# Interface mutations in a minibinder against a bacterial addiction module antitoxin

The target was a bacterial addiction module antitoxin.

Target sequence: MPYKIIPTPEFIKNVKNLRKKFKNIKTDIENLSLKLENNPTIGTKLSTNTYKIRLKNSDINKGKSGGYRVITYIVNQQNEIILLTIYAKSNQEIITDSEIEKLIDNTNN

Starting binder sequence: DKTRLFIKLFGSLVNAQFFGKGGIDPKKEKESLAEVADVLSKVSKKEVEDYPGNQKITDEIYAAYEHYLKLNQ

Computed backbone of the complex, before any changes:
Amino acid sequence: MPYKIIPTPEFIKNVKNLRKKFKNIKTDIENLSLKLENNPTIGTKLSTNTYKIRLKNSDINKGKSGGYRVITYIVNQQNEIILLTIYAKSNQEIITDSEIEKLIDNTNN
Amino acid sequence: DKTRLFIKLFGSLVNAQFFGKGGIDPKKEKESLAEVADVLSKVSKKEVEDYPGNQKITDEIYAAYEHYLKLNQ
Repeated sequence: MPYKIIPTPEFIKNVKNLRKKFKNIKTDIENLSLKLENNPTIGTKLSTNTYKIRLKNSDINKGKSGGYRVITYIVNQQNEIILLTIYAKSNQEIITDSEIEKLIDNTNN
Repeated sequence: DKTRLFIKLFGSLVNAQFFGKGGIDPKKEKESLAEVADVLSKVSKKEVEDYPGNQKITDEIYAAYEHYLKLNQ
């Protein structure tokens, strides 16, 4: 079954904020969604079903290591990839387990 | 299959709202709204409402579409 890619309210909020600085974030996210459809487990595994993806920021000359970070949560039973959050590496170096758990809890209500 | 259309719809909505805020760039706002309308011409309203994640922004999507229609009257 193909995976659906689902932005959370937190992800949407962060994209709106990042758009103020990075004009090509729409295209970068579209490219991410294409890659995720082909391989839902890309990135670094952080915990069960949770991954951190390094996403190229087309508005800077730093490749993937200097771009965005996207945290995904995979719901295998429903073939869903949830985009929990996105941030620019320049704005945030580390995301904590507590922050990730909070994001997952918010998707569950 | 339609996942790419819905991700494009989200991105186009974000751009339309950015350019429309405080009148930053009305020309680019109109272009972004046209992209929203284009995606909506390729899917039904039920498909938009039933796609997981769209439920949180459905009102914003159709407000953008109504704004587009008013600009082209």

All structures were computed rather than measured, so every effect on binding should be read as a prediction.

## Ser12→Thr

Binder Ser12, in helix 1, only grazed target Lys26. Ser12→Thr was predicted to make the binder far inferior to the starting design. No reliable complex emerged; the branched side chain may have crowded the helix, but so faint a contact did not explain the loss.

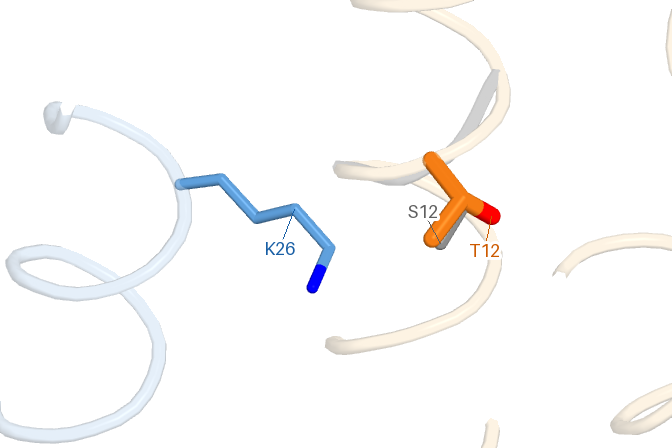
Ser12→Thr overlaid on the earlier pose near target Lys26, with the old side chain gray, the new one orange and the target blue. Here and below, any dashes link polar atoms that lie close in one sampled model; only those that persist from model to model count as bonds in the text.

## Ile7→His

Ile7→His altered a helix 1 residue nestled against target Ile5, Pro7, Glu30 and Ser33. The modelled grip loosened greatly. The binder could not be placed with confidence, suggesting that a polar ring substituted poorly for aliphatic packing.

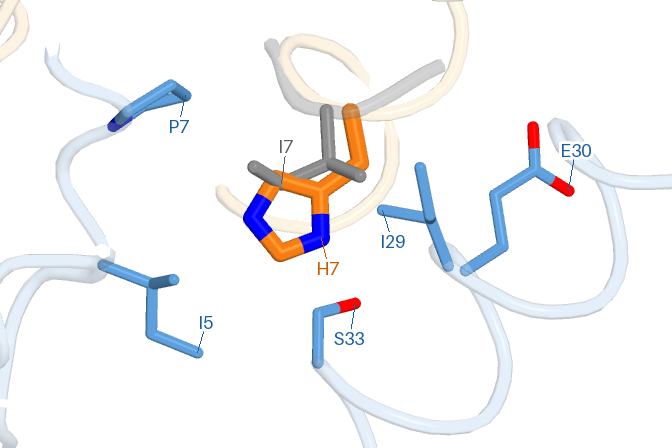
Ile7→His overlaid on the earlier pose among target Ile5, Pro7, Ile29, Glu30 and Ser33.

## Arg4→Lys

Binder Arg4, in helix 1, formed a salt bridge with target Glu37. With Arg4→Lys, the complex was expected to be much less stable. Its geometry became uncertain although the charge was conserved, so arginine's reach or hydrogen bonding probably mattered.

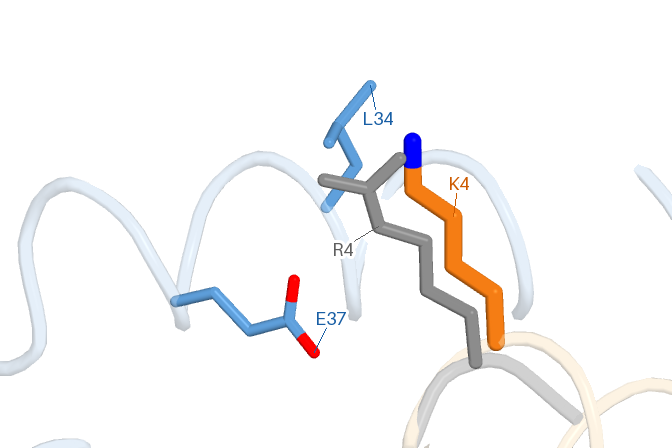
Arg4→Lys superimposed on the earlier pose beside target Leu34 and Glu37.

## Asp1→Asn + Phe19→Tyr

The binder's N-terminal Asp1 had no steady target contact, while Phe19 in helix 1 brushed target Arg19. In predicted binding, this candidate surpassed the starting design and became the current lead. Asn1 lay against target Pro2 and hydrogen-bonded to the backbone there and at Tyr3, while Tyr19 hydrogen-bonded to target Arg19. Either mutation could have supplied the gain.

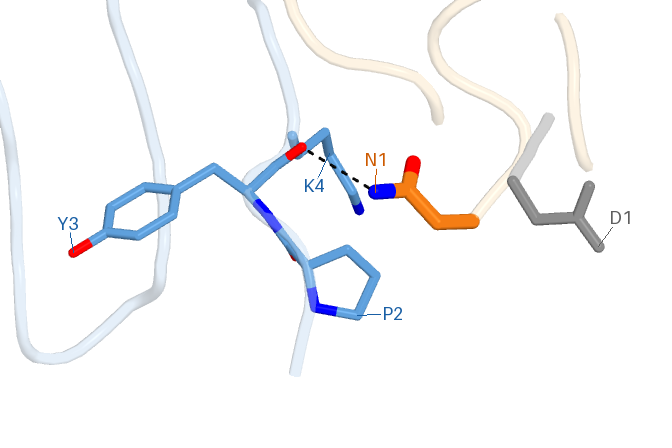
Asp1→Asn beside target Pro2, Tyr3 and Lys4.

## Asn1→Asp + Thr3→Ser + Asn15→Asp

These mutations replaced the backbone-bonding Asn1 and two helix 1 residues: Thr3, which touched target Ile5, and Asn15, which hydrogen-bonded to target Arg19. The computed grip was looser than the current lead's. Ser3 bonded to the target's Ile5 backbone and Asp15 formed a salt bridge with its Arg19. However, Asp1 lost the terminal hydrogen bonds and binder Glu35 neared the like-charged target Glu30, which perhaps outweighed those gains.

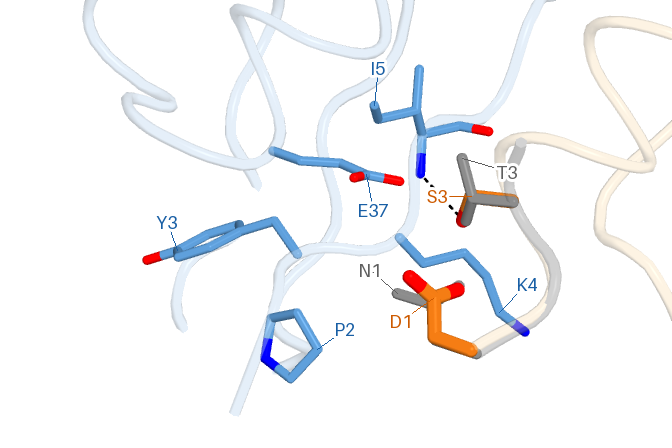
Thr3→Ser + Asn1→Asp with target Pro2, Tyr3, Lys4, Ile5 and Glu37.

## Arg4→Asn

In the current lead, Arg4 rested on target Leu34. Arg4→Asn was predicted to leave the complex less stable. Asn4 hydrogen-bonded to target Ser33, but binder Asn1 lost its bond to target Pro2, and binder Lys56 left target Pro9. The shorter side chain may have shifted how the binder sat.

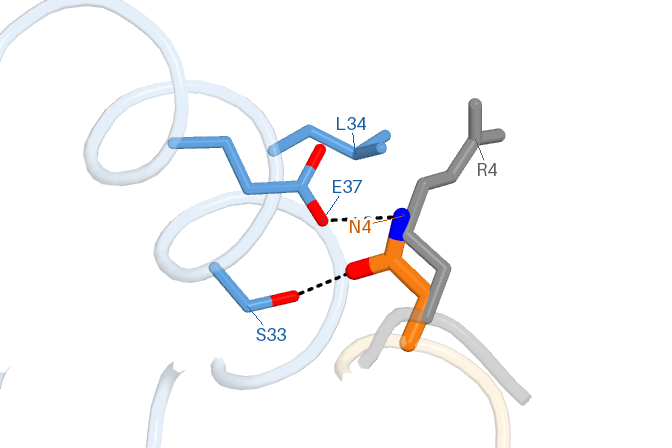
Arg4→Asn beside target Ser33, Leu34 and Glu37.

## Phe18→Thr

Binder Phe18, in helix 1, lay across target Arg19 and Lys20. Phe18→Thr made modelled binding far inferior to that of the current lead. Thr18 reached only Arg19, while binder Asn15 and Lys56 lost their packing against the target. Threonine was probably too small to cover both long basic side chains.

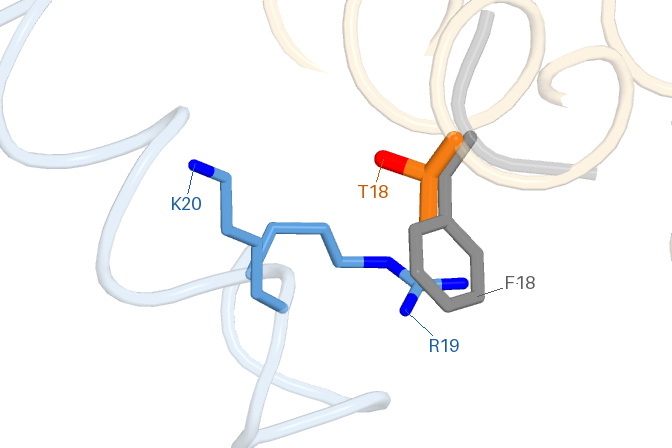
Phe18→Thr with target Arg19 and Lys20.

## Phe18→Leu

Phe18→Leu exchanged the same ring over target Arg19 and Lys20 for an aliphatic group. The predicted grip weakened sharply. No dependable binding mode was found, implying that hydrophobicity could not replace a flat aromatic face.

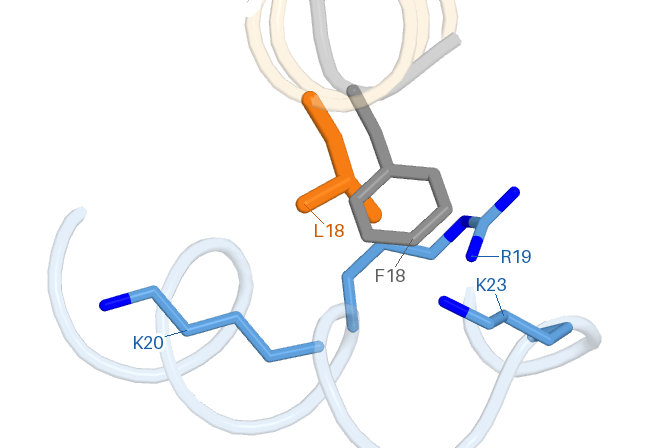
Phe18→Leu overlaid on the earlier pose near target Arg19, Lys20 and Lys23.

## Asn1→Phe + Arg4→Asn + Asn15→Gln

Binder Asn1 bonded to the target backbone, while Arg4 and Asn15 met target Leu34 and Arg19, respectively. With all three mutated, the complex was expected to be less stable. Gln15 kept the bond to target Arg19 and also reached Lys26, but Phe1 found no lasting partner and Asn4 only skimmed the surface. Weaker anchoring of the binder's N-terminus was a plausible cause, although contacts also shifted elsewhere.

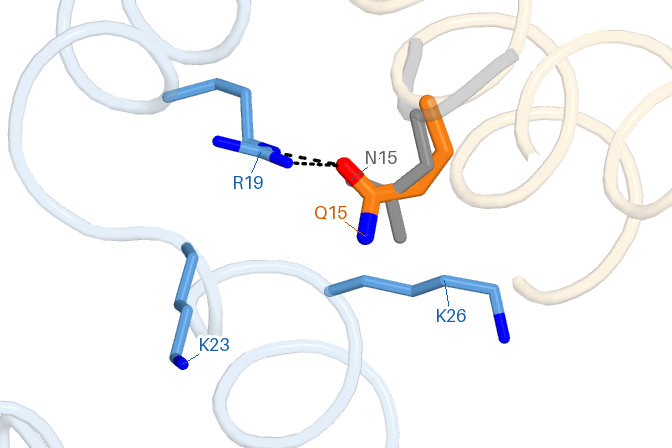
Asn15→Gln among target Arg19, Lys23 and Lys26.

## Ile7→Val + Ile57→Thr

Binder Ile7 contacted target Pro7, Glu30 and Ser33, and Ile57 in helix 4 touched target Ile12. The pair was predicted to bind far worse than the current lead. Val7 traded target Pro7 for Ile29, Thr57 stayed on target Ile12, and binder Asn54 replaced Lys56 against target Pro9. Reduced hydrophobic bulk at either site may have been responsible.

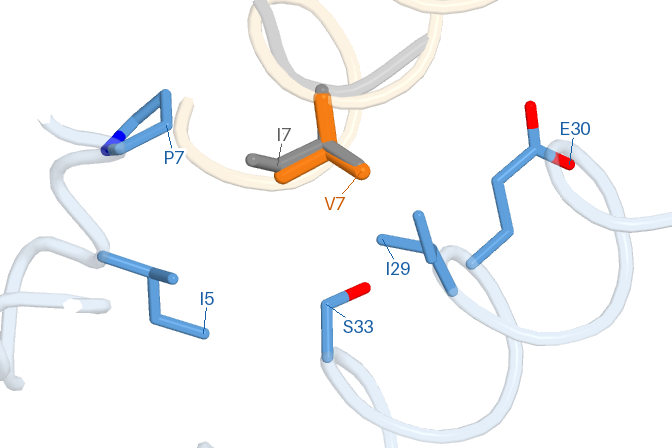
Ile7→Val among target Ile5, Pro7, Ile29, Glu30 and Ser33.

## Pro52→Phe

Pro52→Phe altered a helix 3 residue that sat against target Ile6. The modelled grip tightened, and this candidate became the current lead. Phe52 settled on target Pro7, while binder Ile7, Asn15 and Lys56 lost packing against target Pro7, Arg19 and Pro9, respectively. Aromatic rings pair well with proline, which probably more than compensated.

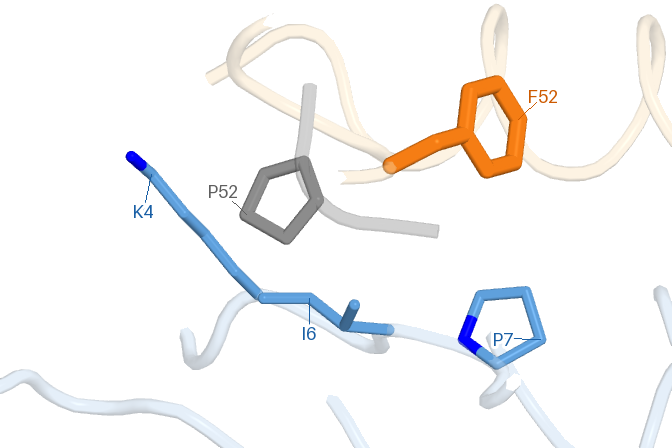
Pro52→Phe beside target Lys4, Ile6 and Pro7.

## Phe10→Met + Phe18→Tyr + Asn54→Ser

Binder Phe10, in helix 1, met target Phe11, Ile12 and Val15; Phe18 covered target Arg19 and Lys20; and the loop residue Asn54 grazed target Pro9. With these mutations the complex was predicted to be more stable, and all three were carried forward. Met10 contacted target Ile12 and Ile29, while Tyr18 and Ser54 kept their predecessors' partners. Binder Thr3 gained a bond to the target's Ile5 backbone, and binder Ile7 and Tyr51 met target Pro7. Flexible methionine may have allowed closer seating, but no mutation was tested alone.

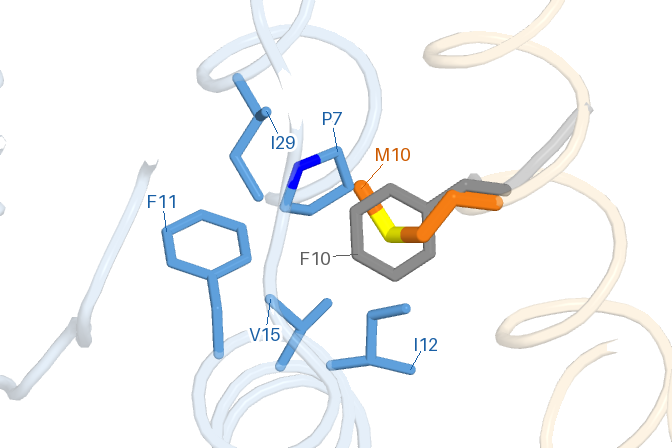
Phe10→Met among target Pro7, Phe11, Ile12, Val15 and Ile29.

## Thr3→Phe + Gly11→Phe + Tyr18→Asp

In binder helix 1, Thr3 bonded to target Ile5, Gly11 lightly touched target Lys26, and Tyr18 covered target Arg19 and Lys20. Computed binding fell far below that of the current lead. The binder had no convincing placement; added bulk or loss of the ring at position 18 could each have contributed.

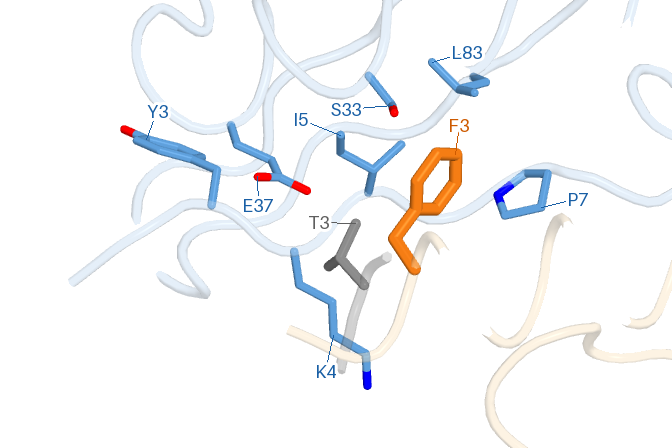
Thr3→Phe with target residues including Tyr3, Ile5, Ser33 and Glu37.

## Asn1→Ser + Thr3→Val + Glu35→Phe

This candidate altered Asn1 and Thr3, both bonded to the target backbone, and Glu35 in helix 2, which formed a salt bridge with target Lys26. The predicted grip slackened greatly. No trustworthy complex resulted, possibly because several polar anchors were disturbed together.

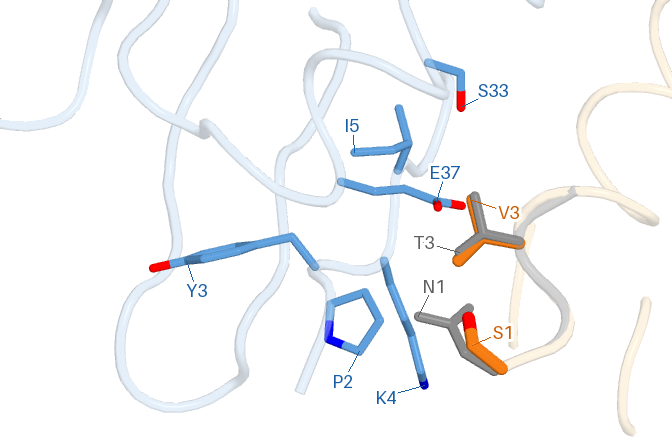
Thr3→Val + Asn1→Ser overlaid on the earlier pose near target Pro2, Tyr3, Lys4 and Ile5.

## Arg4→Gln + Tyr18→His

Binder Arg4 now touched target Leu34 and paired with Glu37, while Tyr18 spanned target Arg19 and Lys20. With both mutations, the complex was expected to be about as stable as before, and the current lead was retained. Gln4 hydrogen-bonded to target Ser33 and Glu37 and still touched Leu34, whereas His18 met only target Arg19. Both changes may have been tolerated, or their effects may have cancelled.

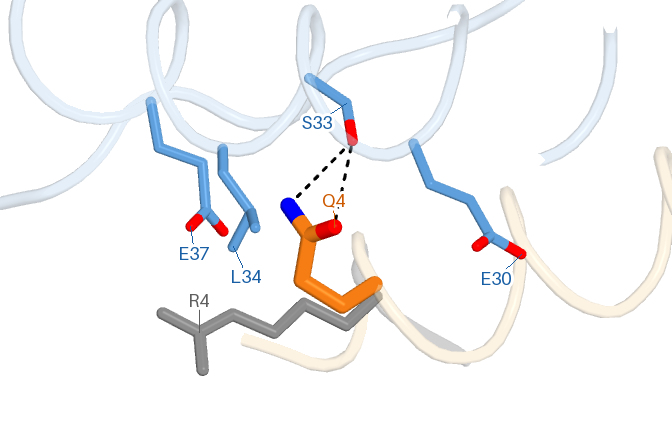
Arg4→Gln beside target Glu30, Ser33, Leu34 and Glu37.

## Met10→Trp + Val14→Glu + Tyr51→Val

Binder Met10 touched target Ile12 and Ile29, and Val14 in helix 1 met target Val15, Lys16 and Arg19. Binder Tyr51, in helix 3, bonded to the target's Ile5 backbone and lay on its Ile6 and Pro7. The candidate was predicted to be far inferior to the current lead. Its placement was unresolved, and crowding, a buried charge or lost aromatic packing were all possible causes.

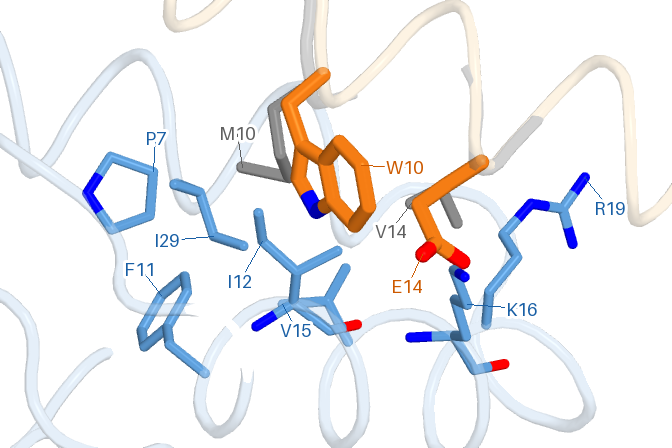
Met10→Trp + Val14→Glu overlaid on the earlier pose near target Ile12, Val15, Lys16, Arg19 and Ile29.

## The final design and what the predictions favored

The best design carried Asp1→Asn + Phe10→Met + Phe18→Tyr + Phe19→Tyr + Pro52→Phe + Asn54→Ser. It was predicted to bind far better than the start, through a confidently modelled interface.

Final binder sequence: NKTRLFIKLMGSLVNAQYYGKGGIDPKKEKESLAEVADVLSKVSKKEVEDYFGSQKITDEIYAAYEHYLKLNQ

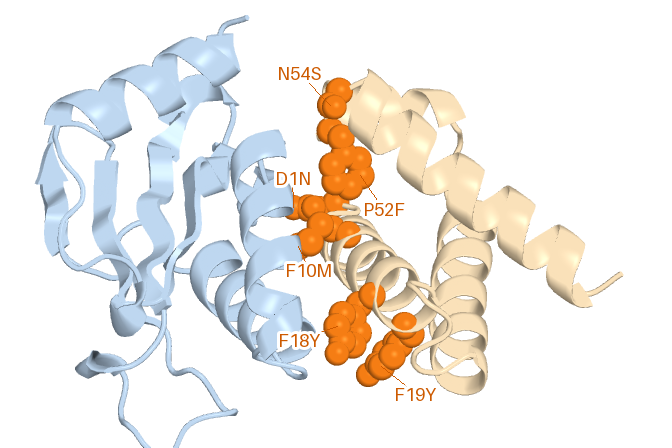
The final complex, with the target pale blue, the binder pale orange and side chains differing from the start as orange spheres.

The predictions favored a nonpolar center, with binder Ile7, Met10, Val14 and Ile57 covering the surface around target Pro7, Ile12, Val15 and Ile29. Aromatic binder residues flanked it: Tyr51 and Phe52 by target Pro7, and a ring at position 18 over target Arg19 and Lys20. Single mutations supported the preferences at positions 7, 18 and 52 most directly.

At the edges, the favored design used Asn1 and Thr3 to hydrogen-bond to the target backbone, and Asn15 and Tyr19 to engage target Arg19. Binder Glu35 and Glu60 paired with target Lys26 and Lys16, respectively. Position 4, facing target Glu37, suited arginine and possibly glutamine.

The predictions disfavored lysine or asparagine at binder position 4, histidine at 7, threonine at 12, and threonine or leucine at 18. Bulky rings at positions 3, 10 or 11 and a charge at 14 also warranted caution, although these were introduced only in combination.